Interviewer: The target is an ABM domain-containing protein from Coccomyxa, possibly just one domain of it.

Target sequence: MGNNSAMQWLVPAFVAVTAAAGAYLLGKSATTDRTAGKKNKKAFLLVITHKYKTIRDRDLFISLFEPLAKYVVHHEPETLAYELSVSDKNPLEIIIFERYTSQAALTEVHQQSAPFKKFKKAWAEANLEYENKTGESYIEKDLGYM

Starting minibinder: MSRSSRSEYTLEEVKRRLKVVRFYLEESLQELKAKGDPQDRDQIEAIEEALRSIDNATPGNMEEVLSAAQQVLISIWESK

Predicted complex (target, then binder):
Amino acid sequence: MGNNSAMQWLVPAFVAVTAAAGAYLLGKSATTDRTAGKKNKKAFLLVITHKYKTIRDRDLFISLFEPLAKYVVHHEPETLAYELSVSDKNPLEIIIFERYTSQAALTEVHQQSAPFKKFKKAWAEANLEYENKTGESYIEKDLGYM
Amino acid sequence: MSRSSRSEYTLEEVKRRLKVVRFYLEESLQELKAKGDPQDRDQIEAIEEALRSIDNATPGNMEEVLSAAQQVLISIWESK
């Protein structure tokens, strides 16, 4: 195997390719993974509220959402919390409580995932009826714990 | 954290969830078959097995079938 000319040319070419690929991967990894590794500092919080016209529509939404939620638990380390809760005072009302290491984890990771896109398509096709839908986002102040 | 408060579904809830998972699995199956990638053969086979389990599910095993079918769906989504 080795010879001086092949090793010399392969080393510069290998380093250049590795450096270019490494810089690309390190660039994305260094900015995103280090932020995710520090986790919880000023997490991006999203609260979605749905109020359905019927329990049937609420239950169908929950069923459509569940496979996405199970995926997120195991495969989105930058999604720090992801849960649907039904109101104890009005069974037609739910919230979805979501926490991300950054807004980019929501917009560039979660919303771009295949499970989210499949869920969104199924959700649109279900044509559910709502009394009200809202979504609000927040930046955590790190005063308590999660 | 305890999981006891979330482990019990009514029969109607399990049936609805099975229908939804079946829908997702069928959609994934059609996409993989249309793509025709030989690397997807094992996934296609797993989906077909899960669909057969759903179609043969009974009231006595529906929750177990649901849990297994959801894992197949999640594994498909993992590979994307």

Designer: All structures and binding outcomes here are computer predictions, not measurements.

Interviewer: Say we put I74V into the binder. Gain, loss, or no real change in binding?

Designer: A predicted loss. Valine shortens this helix 3 side chain by one carbon, but neither version docks convincingly, so contacts can't explain the drop.

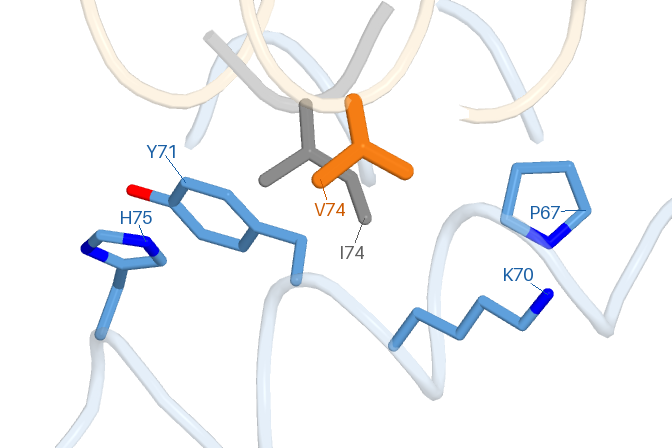
I74V near target P67, K70, Y71 and H75, with the old side chain gray, the new one orange and target residues blue. Each close-up shows one of several predicted models, with close polar atoms joined by dashes; a bond that most other predictions lack is treated as absent in the text.

Interviewer: Does the Q70R variant hold onto the target as well as the starting design?

Designer: No, it's predicted to hold less well. Helix 3 gains a positive charge, and the binder's placement remains uncertain.

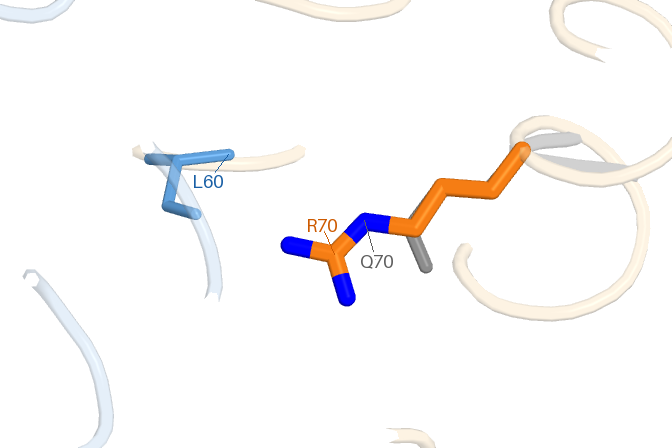
Q70R with target L60.

Interviewer: Which way do W77I and E78H together shift affinity?

Designer: Downward, in the model. Helix 3 gives up a large aromatic ring and a negative charge. Without a reliable pose, I can't single out either.

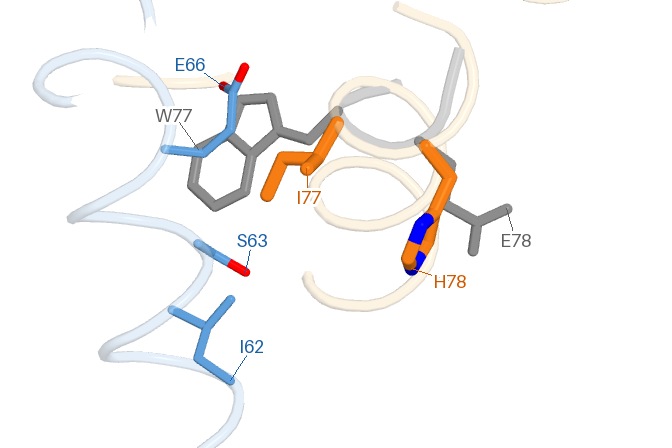
W77I and E78H with target I62, S63 and E66.

Interviewer: Suppose we combine S53A, in helix 2, with I74V. Gain, loss, or neither?

Designer: A computed loss, as with I74V alone. Removing the serine hydroxyl brings no rescue, and the docking stays unresolved.

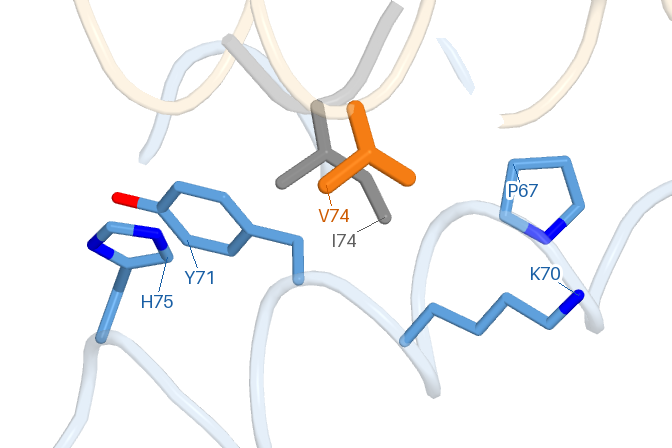
I74V with target P67, K70, Y71 and H75.

Interviewer: Does E78M keep the binder's grip?

Designer: Yes, it's expected to hold about as well. Trading this helix 3 charge for a hydrophobic chain yields no dependable pose either, so we keep the starting design.

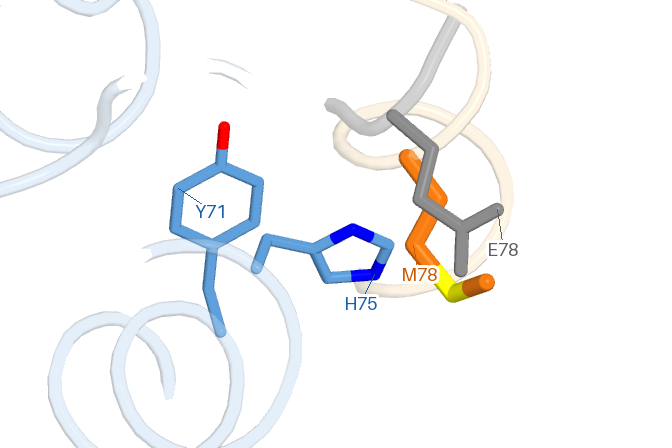
E78M with target Y71 and H75.

Interviewer: Predict the direction for Q71E.

Designer: Upward; affinity likely rises, and this becomes the working design. The binder now settles into a credible pose, yet its new helix 3 glutamate makes no lasting target contact. The added negative charge may act indirectly.

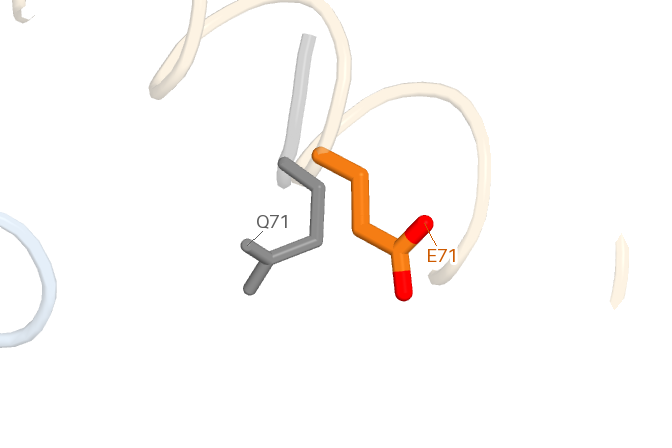
Q71E, with no target residue close enough to draw.

Interviewer: Say we add E8D and K19R. Gain, loss, or no real change?

Designer: A predicted gain, and both join the working design. These helix 1 swaps preserve charge, and neither position steadily touches the target before or after. The contacts don't tell us why the pair helps.

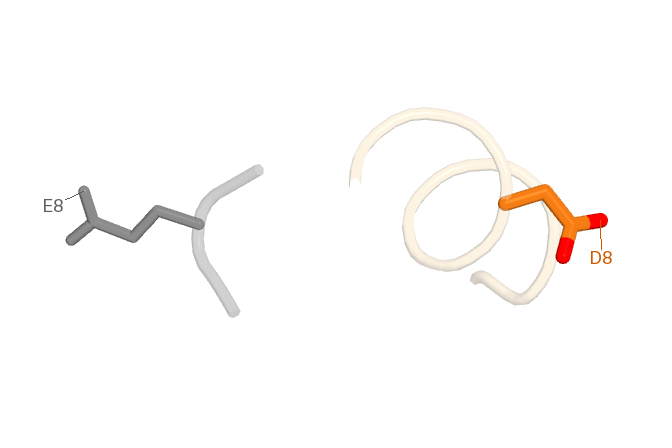
E8D, with no target residue close enough to draw.

Interviewer: Does the W77F variant hold on as well as the working design?

Designer: No, less well in the model. On helix 3, W77 rests against target P67, Y71 and P115. Phenylalanine keeps those and adds target K118, but its smaller ring may cover this largely nonpolar patch less fully.

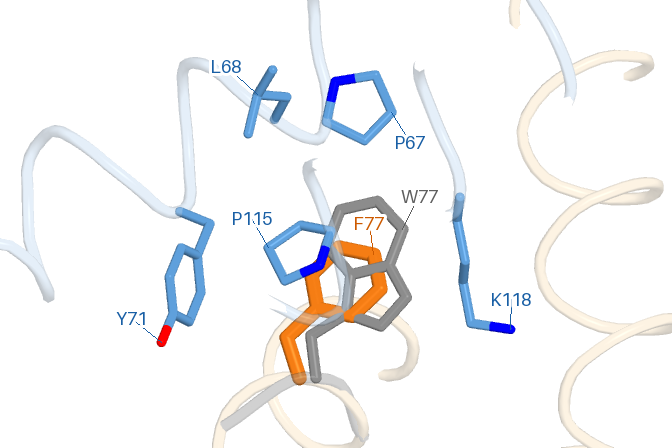
W77F with target P67, L68, Y71, P115 and K118.

Interviewer: Where does I74F send affinity?

Designer: Sharply downward, by prediction. The binder's I74 lies against target K70 and Y71, and with phenylalanine there the pose becomes unreliable. A rigid ring may be too bulky for that spot.

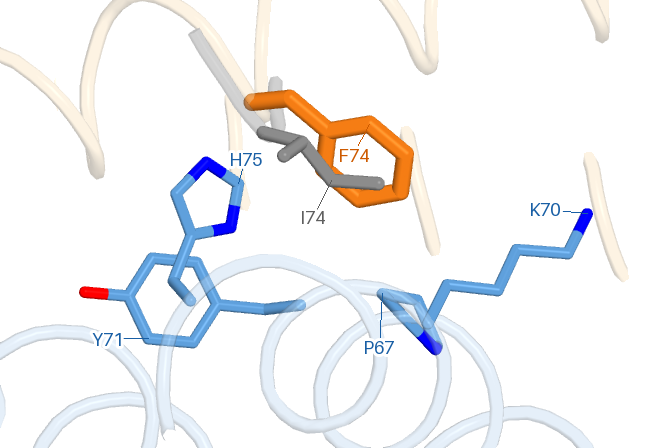
I74F with target P67, K70, Y71 and H75.

Interviewer: And I74V, this time in the working design: gain, loss, or neither?

Designer: A modelled loss. Valine gives up the packing against target Y71 and only grazes K70 and H75. With phenylalanine also faring poorly, I infer that isoleucine supplies enough reach without excess bulk.

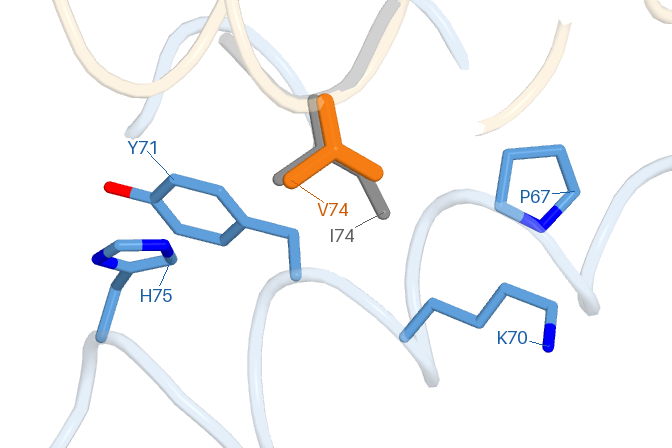
I74V with target P67, K70, Y71 and H75.

Interviewer: Does a variant with R16Y and E31A hold on as well?

Designer: No, it's predicted to hold far less well. On helix 1, R16 lies against target D59 and S63 and forms a salt bridge with D59, while E31 pairs with target K118. Both charges go, and no trustworthy pose remains. The bridges plausibly help position the helix, though I can't separate their contributions.

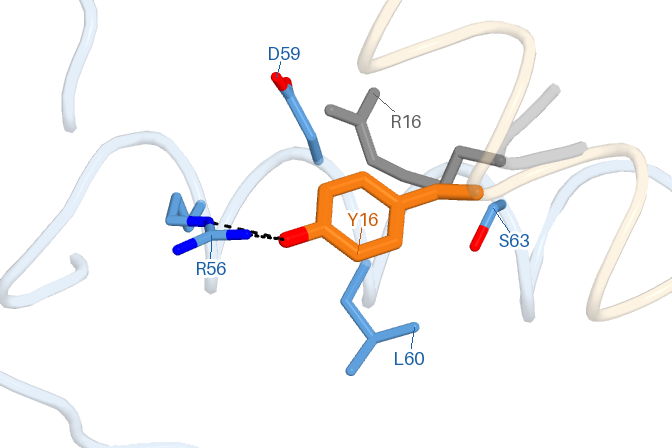
R16Y with target R56, D59, L60 and S63.

Interviewer: Predict the shift from R17I plus Q70Y.

Designer: Downward; affinity likely drops a long way. The binder's R17 forms a salt bridge with target E66, and its Q70 hydrogen-bonds to that same glutamate while leaning on target K70. The variant has no clear docking position. Changing both partners of E66 may be the cause, but either mutation could dominate.

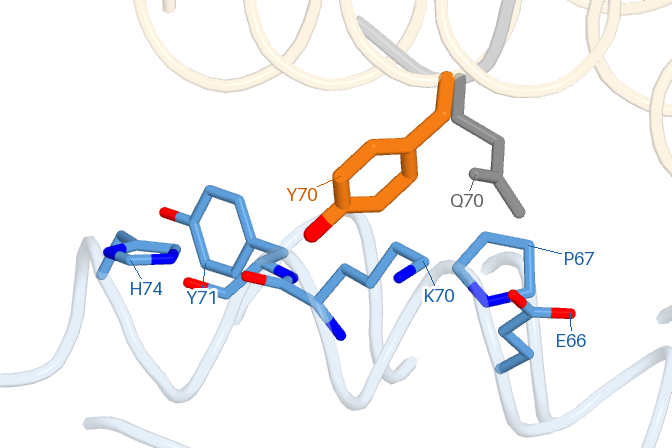
Q70Y with target E66, P67, K70, Y71 and H74.

Interviewer: Say we engineer in K80L. Gain, loss, or no real change?

Designer: A large predicted gain, so it enters the working design. This loop residue at the binder's tail touches target A114 as either lysine or leucine. Leucine probably suits that small nonpolar side chain better, and it removes a positive charge near target K118. Elsewhere, the binder's Y24 picks up packing against target L64.

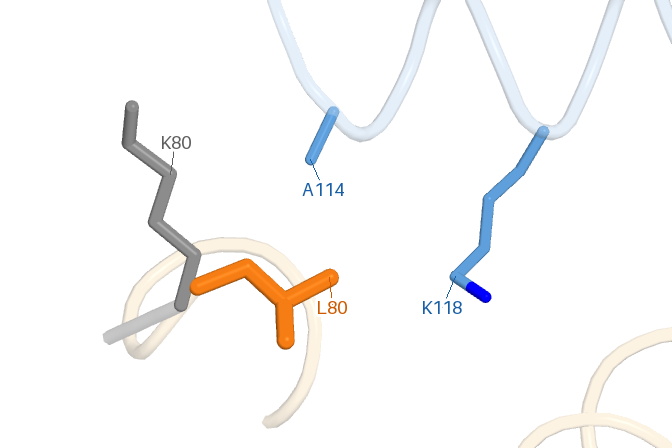
K80L with target A114 and K118.

Interviewer: With K15R and Q70H, does the binder hold on as well as before?

Designer: No, the prediction is a weaker hold. Position 15, on helix 1, has no stable target contact either way. H70 sits against target E66 and K70 but lacks glutamine's hydrogen bond to E66, and the binder's R16 gains contact with target L60. The missing bond is my suspect, though the mutations come as a pair.

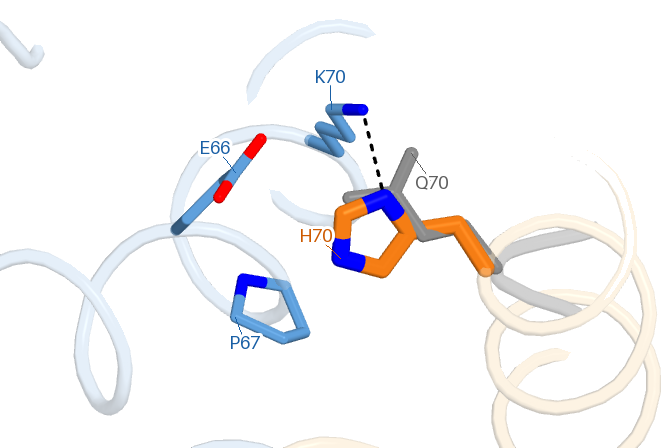
Q70H with target E66, P67 and K70.

Interviewer: Which way does W77F move affinity with L80 in place?

Designer: Downward again, in the model. Both rings contact target P67, Y71, P115 and K118, and the variant's I74 even regains target K70. Since the ring's partners are unchanged, tryptophan's broader surface is the likely advantage.

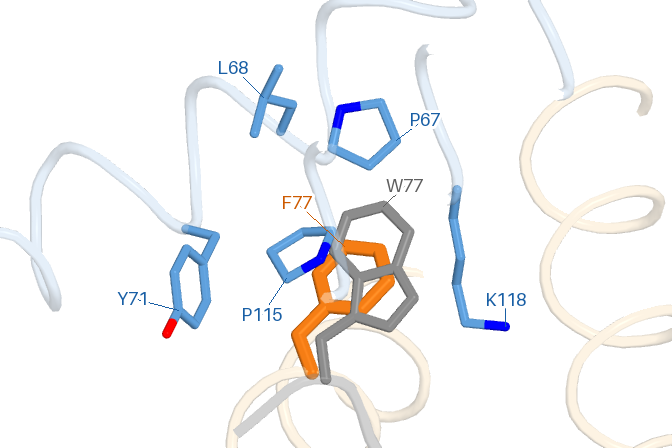
W77F with target P67, L68, Y71, P115 and K118.

Interviewer: Suppose we make L73A and L80I. Gain, loss, or neither?

Designer: A large computed loss. L73, on helix 3, covers target P67, and L80 meets target A114; after the swaps, the placement is uncertain. Alanine may be too short to reach the proline, or isoleucine's branching may fit poorly. This variant can't distinguish the two.

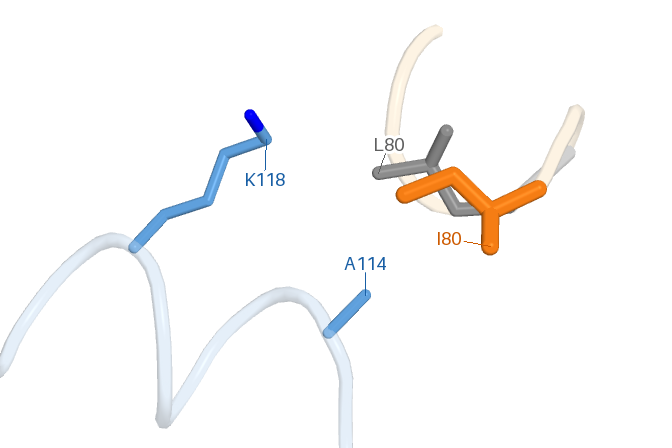
L80I with target A114 and K118.

Interviewer: Does the Y24V variant hold on as well?

Designer: No, it's expected to hold far less well. From helix 1, Y24 nestles among target L64, P67, F119 and A122 and hydrogen-bonds to the backbone of L64. With valine, the model finds no secure pose. Lacking both ring and hydroxyl, it presumably can neither fill that space nor supply the bond.

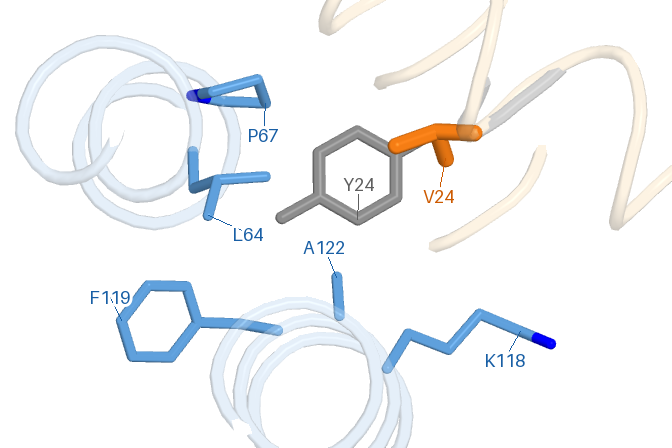
Y24V with target L64, P67, K118, F119 and A122.

Interviewer: Which design comes out best overall?

Designer: The one carrying E8D, K19R, Q71E and K80L. It has a well-defined modelled interface and is predicted to bind far better than the start.

Final sequence: MSRSSRSDYTLEEVKRRLRVVRFYLEESLQELKAKGDPQDRDQIEAIEEALRSIDNATPGNMEEVLSAAQEVLISIWESL

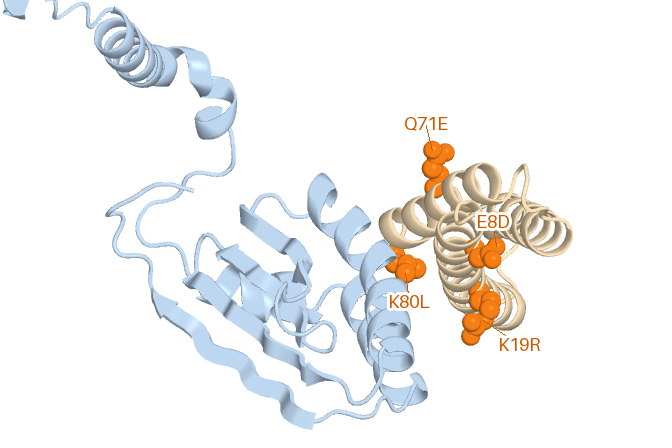
The final complex, with the target pale blue, the binder pale orange and side chains that differ from the start as orange spheres.

Interviewer: So what does this target want from a binder?

Designer: The predictions favor a hydrophobic center, presented by binder helices 1 and 3 to the target's helices. They prefer tyrosine at binder position 24, reaching target L64 and F119, and tryptophan at 77, spanning target P67, Y71, P115 and K118. Isoleucine at 74 suits target Y71, and leucine at 80 suits target A114. The binder's L73, V20 and F23 extend the packing, though none is varied alone.

Around that center, the best model has complementary polar partners. Binder R16 pairs with target D59, binder R17 and Q70 with target E66, and binder E27 and E31 with target K121 and K118, respectively. Binder E78 hydrogen-bonds to target H75. The evidence for these is less direct, resting on paired mutations or the structure alone. Away from the contacts, the predictions also favor E71, and D8 with R19, for reasons that remain unclear.

They argue against shrinking the aromatics at binder positions 24 and 77, putting valine or phenylalanine at 74, returning to lysine at 80, and stripping away the polar partners of the target's charged residues.